# Mutating a nanobody against the recombinase XerD

The target was the site-specific recombinase XerD from Rhizobiaceae, represented by this sequence: MIARLNDFFGDMLISEIRGKTCREFADDRGNEGGARRDLEVLRAAVNYYHAEHTLDMVPKITLPQKGTPRQKWLTRKEVAKLLRAARDEKQCGHLVRLIMIGLYTGTRLSAILNLQWIPNVNGGHVDLDRGVIYRKAEGERVAHNKRKTPVKIPPRLLRFLRYWKLADTKTDSEGRKVTLRYVVHYAGEKIVKPHKAFRTVRGAAGFDDDVTPHVLRHTRATWLAQAGIDTEQAAASLGLTSEEFERTYAHASPDFQNEAANAF

The starting nanobody, numbered sequentially and not by an antibody scheme, was: QLQLQESGPGLVKPSETLSLTCTVSGGSVSDSDYDWGWIRQPPGKGLEWIGHITEFLLTIYNPSLENRVTISVDTSKNQFSLKLSSVTAADTAVYYCARIDAETGKIDHRGQGTLVTVSS

Folding the sequences together gives this model.
């Protein structure tokens, strides 16, 4: 938590913490939601220090807007380039599953990384029989403003998930079938830090630094809006309210982008 | 009118690679509504799914064949292909290429089939 803030701000004077440097921090991190949380911690620390020691000037910590999307979304051809690069680059094949799940369900990165083949107390799970991904852990209390709704698995993704579960199931020396725990894994191990591999793959696909993992969710949302999917259903699948979805993606509707209508 | 036409050698020697091409007319292999795949029918047996390739060029193969099969697409020729390595007599079959509805997962068109015999 503090390490990222210290790495960026640690040598700055408190007076140098301002809107520009906060935007630079958010850009450096590449994850607006995470950058917002980090900067909220910084703001709290500055306010606490001011309450104890009274600063001559309290810096204005500029937060990225909550839920503000990056402008980038991917066409189907661009997704094909990204997936091909993930398949072909050494030690990046685990990103194929990550990209597919993000693209077809709009599931947030941390939830994808925690997704398991069976119900569990640590993350969501895939129910192949019902064709549903449950995005919250068993017994998890969901904050009112953090919706973790189940999502119906699109048929194409469902076929890949069935294949991936078969690939992740081995017979041990005693003849018992053993399935790996995590849906997205590297050699059976949970992925903790996917960003280096993602940077490698996007570079190989010819994209610059505006293509980040959260672009997958933005792409899904944009595709749903372009297809004219009912706002309430699209928002629910993304864990958004209808108002949040409309505010961000309404301009992508068929009335505005006839060319994009053929993307589905 | 969509048409799928298999082509390739009808005779392949054991241990060599079986190679077939499917030429698509009246449609596009780049059409995002469809996946493209191969099935086969050995003599006197039922249909066996080999695998298919998606619009994103990702493949799903029958696990029993996975180590020996490659499916690929050539968009410039509007074709997709099958390579099956290290063939044996058990790979003798009528091979069909197929268009698969991406939403339902069901084959909605297939070719007439081509017999491939694996023999010395």
């Amino acid at each position: 938590m503090i390490a990222r803030l210290n790495d960026f701000f640690g040598d700055m004077l408190i007076s140098e913490i301002r809107g520009k440097t906060c935007r630079e921090f958010a850009d450096d991190r590449g994850n607006e939601g995470g950058a917002r949380r980090d900067l909220e911690v910084l703001r709290a620390a500055v306010n606490y220090y001011h309450a104890e020691h009274t600063l001559d000037m309290v810096p204005k910590i500029t937060l990225p807007q909550k839920g503000t999307p990056r402008q980038k979304w991917l066409t189907r051809k661009e997704v094909a380039k990204l997936l091909r690069a993930a398949r072909d680059e050494k030690q990046c094949g685990h990103l194929v599953r990550l990209i597919m799940i993000g693209l077809y369900t709009g599931t947030r990165l941390s939830a994808i990384l925690n997704l398991q083949w069976i119900p569990n107390v640590n993350g969501g799970h895939v129910d192949l029989d019902r064709g549903v991904i449950y995005r919250k852990a068993e017994g998890e209390r969901v904050a009112h403003n953090k919706r973790k709704t189940p999502v119906k698995i699109p048929p194409r993704l469902l076929r890949f998930l069935r294949y991936w579960k078969l690939a992740d199931t081995k017979t041990d020396s005693e003849g018992r079938k053993v399935t790996l725990r995590y849906v997205v894994h590297y050699a059976g191990e949970k992925i903790v830090k996917p960003h280096k591999a993602f940077r490698t793959v996007r570079g190989a696909a010819g994209f610059d630094d505006d293509v980040t993992p959260h672009v997958l969710r933005h792409t899904r949302a944009t595709w749903l809006a372009q297809a004219g999917i009912d706002t309430e259903q699209a928002a629910a699948s993304l864990g958004l309210t209808s108002e949040e979805f409309e505010r961000t993606y309404a301009h992508a509707s068929p009335d505005f982008q006839n060319e994009a209508a053929n993307a589905f | 009118q969509l048409q799928l036409q298999e082509s390739g050698p009808g005779l392949v020697k054991p241990s060599e690679t079986l190679s077939l091409t499917c030429t698509v007319s009246g449609g596009s292999v780049s059409d995002s509504d469809y996946d493209w795949g191969w099935i086969r029918q050995p003599p006197g047996k039922g249909l066996e799914w080999i695998g298919h390739i998606t619009e994103f060029l990702l493949t799903i193969y029958n696990p029993s064949l996975e180590n020996r099969v490659t499916i690929s697409v050539d968009t410039s020729k509007n074709q997709f292909s099958l390579k099956l390595s290290s063939v044996t007599a058990a790979d003798t079959a009528v091979y069909y290429c197929a268009r698969i509805d991406a939403e339902t997962g069901k084959i909605d068109h297939r070719g007439q089939g081509t017999l491939v015999t694996v023999s010395s």

All structures and effects on binding described here were computational predictions, not measurements.

## L58F and A102M

The first variant combined L58F in CDR2 with A102M in CDR3 and was a poorer predicted binder than the starting design, which remained the baseline. Binder Leu58 had nestled among the target's hydrophobic Leu83, Val96, Met100 and Phe160, while Ala102 had made a backbone hydrogen bond to target Arg159. Larger side chains may have crowded either site, but the variant could not be placed reliably, and neither mutation was tested alone.

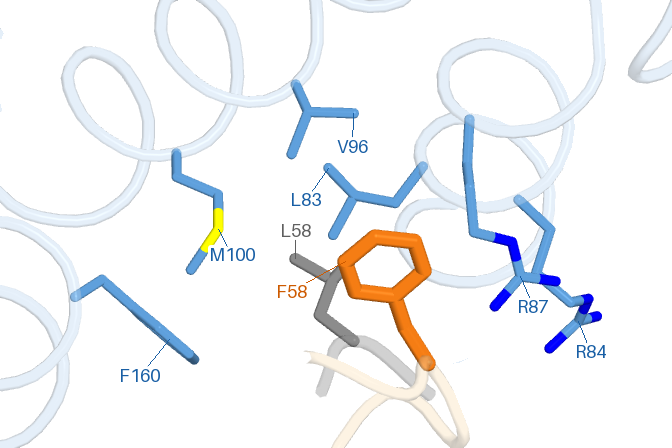
L58F is shown near target Leu83, Val96, Met100 and Phe160, with the old side chain gray, the new one orange and target residues blue. Dashes in these pictures mark polar contacts in a single prediction; the text goes by what most predictions agree on, which may be fewer bonds.

## S32D

S32D, in CDR1, was predicted to impair binding and was dropped. Binder Ser32 had rested against target Arg76 and formed a backbone hydrogen bond with target Arg156. An aspartate might seem a natural partner for these arginines, but the modelled complex was too uncertain to show why it fared worse.

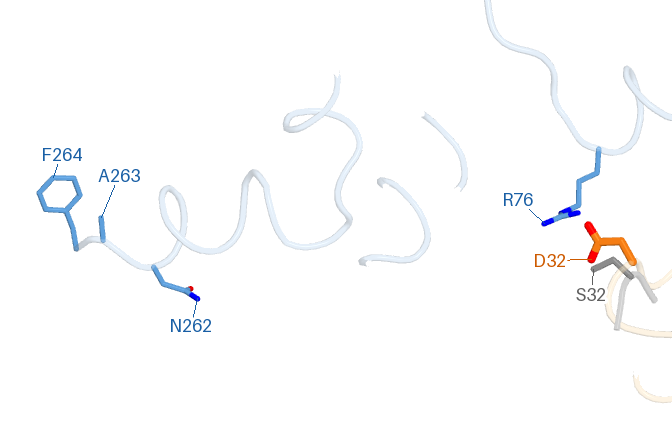
S32D is shown with target Arg76, Asn262, Ala263 and Phe264.

## L57G and G105D

Together, L57G in CDR2 and G105D in CDR3 were expected to enhance affinity, and both entered the baseline. Binder Leu57 had leaned on target Arg84 and made a backbone hydrogen bond to target Arg87; Gly57 only grazed Arg87, and neighbouring Phe56 lost its contact with target Val79. Meanwhile, binder Asp105 lay against target Pro155 and formed a salt bridge with target Arg159, which Gly105 had hardly reached. The new charge pair was a plausible source of the gain, although removing the leucine may also have helped.

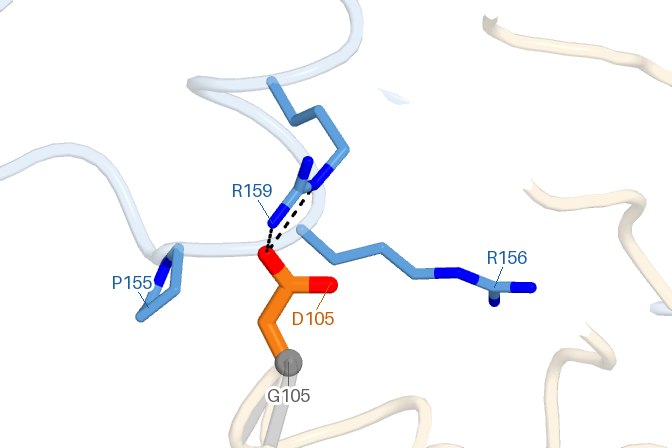
G105D is shown with target Pro155, Arg156 and Arg159, with the old binder superimposed on the new pose.

## E103K

The CDR3 charge reversal E103K gave a better predicted binder and was carried forward. Glutamate and lysine both merely brushed target Pro155, so direct contacts did not explain the improvement.

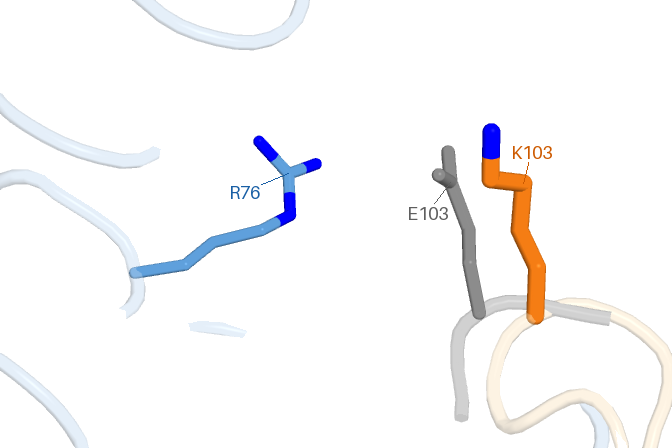
E103K is shown with target Arg76.

## G57E

G57E was expected to reduce affinity, so glycine stayed in CDR2. Binder Glu57 only skimmed target Arg84 and Arg87, forming no salt bridge with either. Next door, binder Phe56 gained contact with target Val79 but lost target Met100. The glutamate may have shifted the loop without finding a charge partner to compensate.

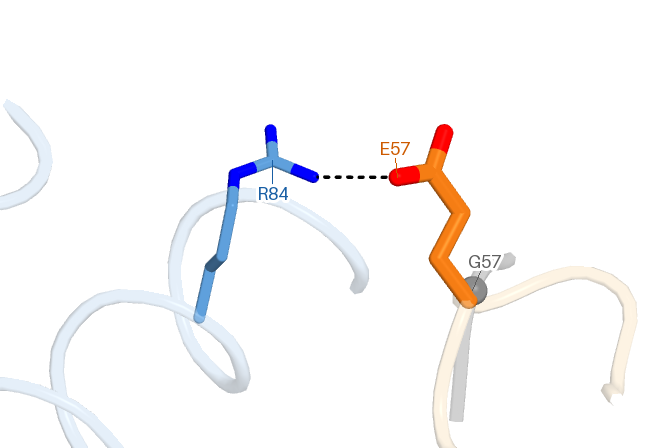
G57E is shown with target Arg84, with the old binder overlaid on the new pose.

## I60L

The conservative CDR2 mutation I60L was predicted to impair binding and was not kept. Leucine touched the same target residues as isoleucine: Arg159, Phe160 and Tyr163. Elsewhere, however, binder Thr54 lost contact with target Arg156, and binder Phe56 with target Met100. Isoleucine branches closer to the backbone than leucine, and that shape may have seated the surrounding loop better.

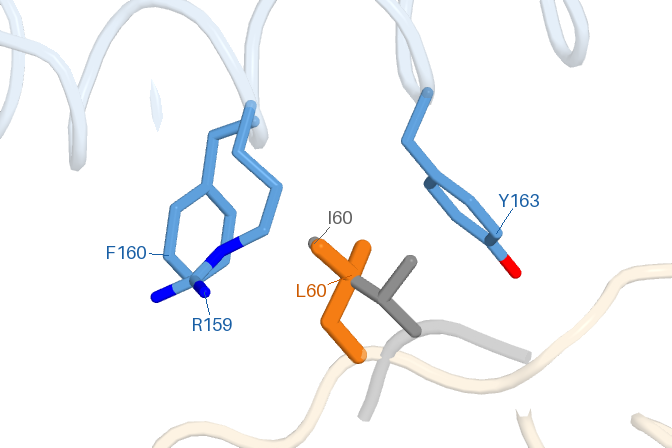
I60L is shown with target Arg159, Phe160 and Tyr163.

## I100E

I100E, in CDR3, was predicted to improve binding and joined the baseline. Binder Ile100 had made no consistent contact with the target, whereas Glu100 formed a salt bridge with target Arg159. Other contacts rearranged: binder Tyr34, Leu58 and Glu66 gained interactions, while Ser32, Phe56 and Ala102 lost some. A longer, polar side chain probably suited this charged surface better than a hydrophobic one that failed to engage it.

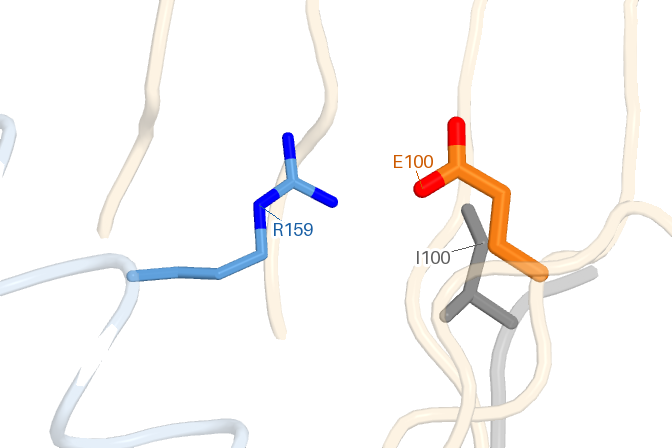
I100E is shown with target Arg159.

## Y34Q and A102S

The variant carrying Y34Q in CDR1 and A102S in CDR3 was a better predicted binder and became the baseline. Binder Gln34 preserved the tyrosine's backbone hydrogen bond to target Arg156, and Ser102 settled against that same arginine, which alanine had scarcely touched. Binder Asp33 also gained a salt bridge with target Arg76. A closer fit around these arginines could explain the result, though neither mutation could be credited separately.

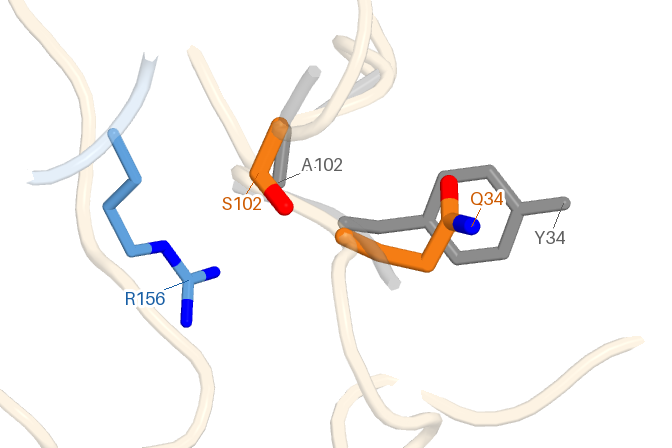
A102S and Y34Q are shown with target Arg156.

## D33M

D33M, in CDR1, was expected to reduce affinity and was discarded. The salt bridge between binder Asp33 and target Arg76 disappeared, leaving methionine in only glancing contact with target Arg76 and Arg156. The neutral side chain apparently offered too little packing to replace the charge pair.

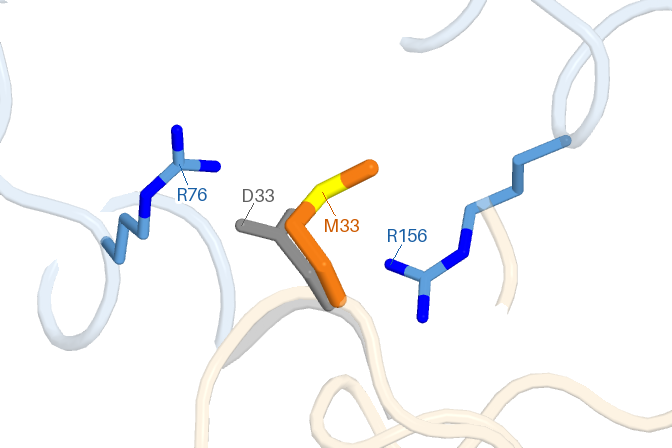
D33M is shown with target Arg76 and Arg156.

## S32R and T54V

Combining S32R in CDR1 with T54V in CDR2 produced a far poorer predicted binder, and the baseline stood. Unlike the lightly touching serine, binder Arg32 pressed against target Arg76, bringing like charges together. Binder Val54, lacking threonine's hydroxyl, kept contact with target Phe160 but lost Arg156. The binder also lost the Asp33 salt bridge and the Gln34 backbone hydrogen bond, and new polar contacts at positions 32, 35 and 55 evidently did not compensate. Repulsion, the missing hydroxyl or both could have been responsible.

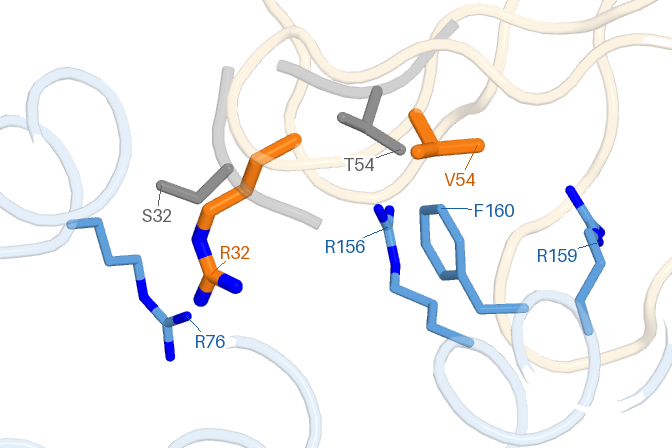
T54V and S32R are shown with target Arg76, Arg156, Arg159 and Phe160.

## E100R

E100R left predicted binding about the same, and the baseline kept glutamate. Binder Arg100 gave up the salt bridge to target Arg159 but lay against that residue despite their shared charge. Binder Asp105 gained contact with target Pro155, while framework Trp49 lost contact with target Arg159. This refined the reading of I100E: a long polar side chain reaching Arg159 may have mattered more than negative charge itself.

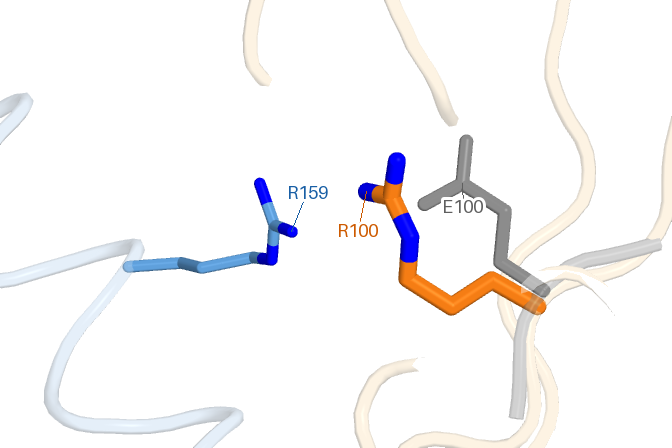
E100R is shown with target Arg159.

## H52Q and L58I

The CDR2 pair H52Q and L58I was predicted to impair binding, and neither was retained. Binder Gln52 hydrogen-bonded to target Arg159, which histidine had only grazed, but binder Asp105 lost its packing against that arginine. Binder Ile58 kept target Leu83, Val96 and Phe160 while exchanging Met100 for Arg87. A poorer fit in the hydrophobic patch and competition around Arg159 were both possible causes.

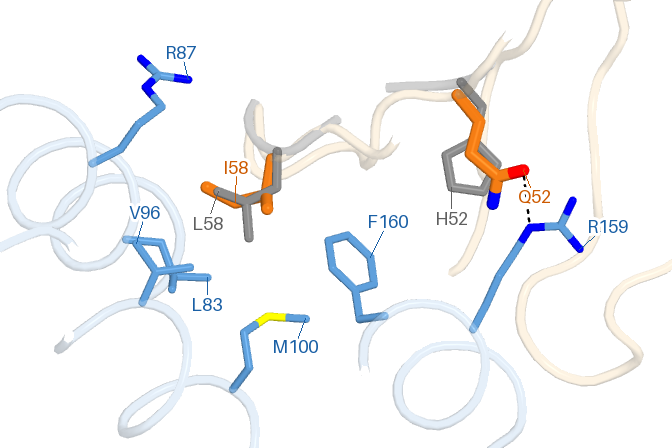
L58I and H52Q are shown with target Leu83, Arg87, Val96, Met100, Arg159 and Phe160.

## E100I and K103E

E100I and K103E restored two starting CDR3 residues and were expected to reduce affinity sharply, so the baseline was unchanged. Binder Ile100 lost the salt bridge to target Arg159, while position 103 still only brushed target Pro155. Binder Asp35 and His52 engaged Arg159 instead, but Trp49 lost it, and binder Leu58 lost target Leu83. The result agreed with the earlier separate gains from I100E and E103K.

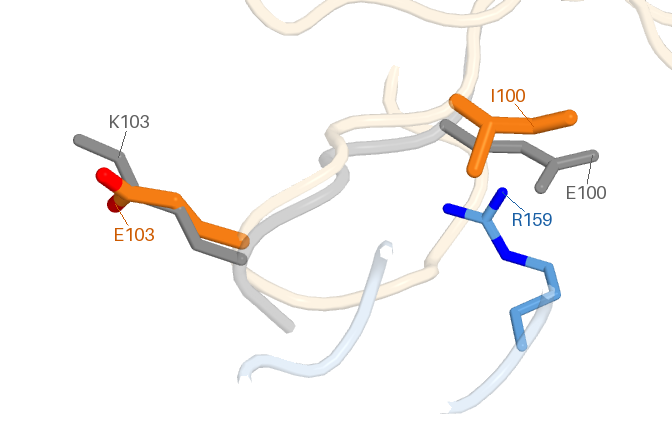
E100I and K103E are shown with target Arg159.

## S32T

With S32T, predicted affinity was essentially unchanged, and serine stayed. Binder Thr32 made fuller contact with target Arg76, to no evident benefit. Alongside the aspartate and arginine variants, this suggested that a small, neutral side chain suited the position.

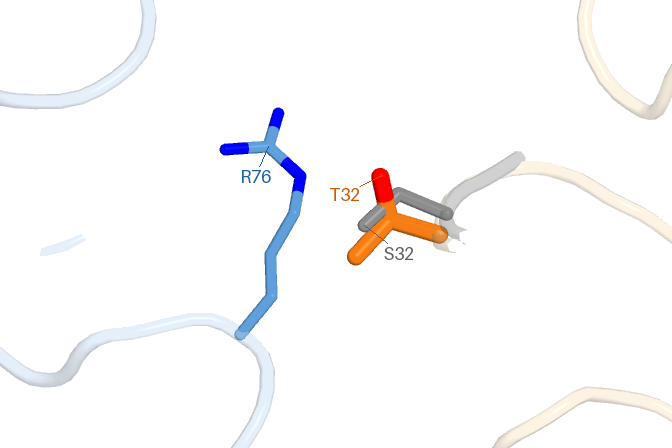
S32T is shown with target Arg76.

## E55L

E55L, in CDR2, was predicted to impair binding severely and was rejected. Binder Glu55 had formed a salt bridge with target Arg156. Leu55 instead made a backbone hydrogen bond to target Arg84, and binder Ser32 gained one to Arg156. These apparently could not replace the carboxylate's pairing with arginine.

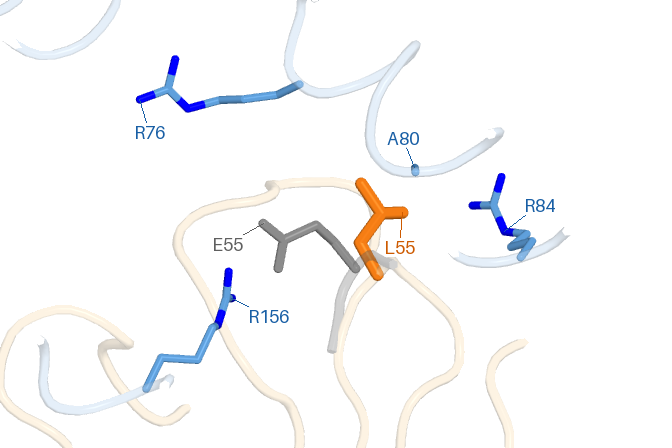
E55L is shown with target Arg76, Ala80, Arg84 and Arg156.

## The final design and what XerD wants from a binder

The best design was the baseline established by Y34Q and A102S, which also carried L57G, I100E, E103K and G105D. It was a far better predicted binder than the start, with a confidently modelled interface.

Its sequence was: QLQLQESGPGLVKPSETLSLTCTVSGGSVSDSDQDWGWIRQPPGKGLEWIGHITEFGLTIYNPSLENRVTISVDTSKNQFSLKLSSVTAADTAVYYCAREDSKTDKIDHRGQGTLVTVSS

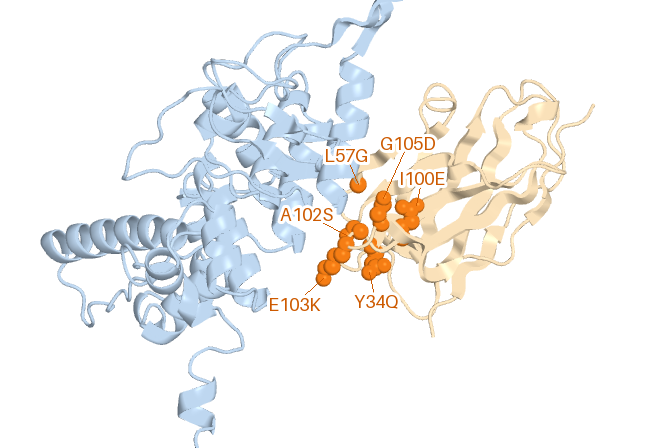
The final complex is shown with the target pale blue, the binder pale orange and side chains that differ from the start as orange spheres.

The predictions favored a hydrophobic CDR2 core against the target's helices. Binder Phe56 covered target Val79, Ala80 and Leu83; Leu58 met target Leu83, Val96, Met100 and Phe160; and Ile60 lay against target Arg159, Phe160 and Tyr163. Binder Gly57 made a backbone hydrogen bond to target Arg87, while framework Trp49 and Glu66 contacted target Arg159 and Tyr163, respectively.

Around that core, they favored well-placed polar partners for the target's arginines: binder Asp33 for Arg76, Asp35 and Glu55 for Arg156, and Glu100 and Asp105 for Arg159. Single mutations best supported the acids at binder positions 55 and 33. Position 100 accepted glutamate or arginine, and position 103 preferred lysine to glutamate for reasons the contacts did not reveal. Gln34 and Ser102 were supported only as a pair.

The predictions argued against hydrophobic replacements at binder positions 33, 55 and 100, and against reshaping Ile60. Changes to Leu58 also fared poorly, although always alongside another mutation. Nor did they favor adding acid wherever an arginine was near: binder position 32 did best small and neutral, and position 57 did better as glycine than as glutamate.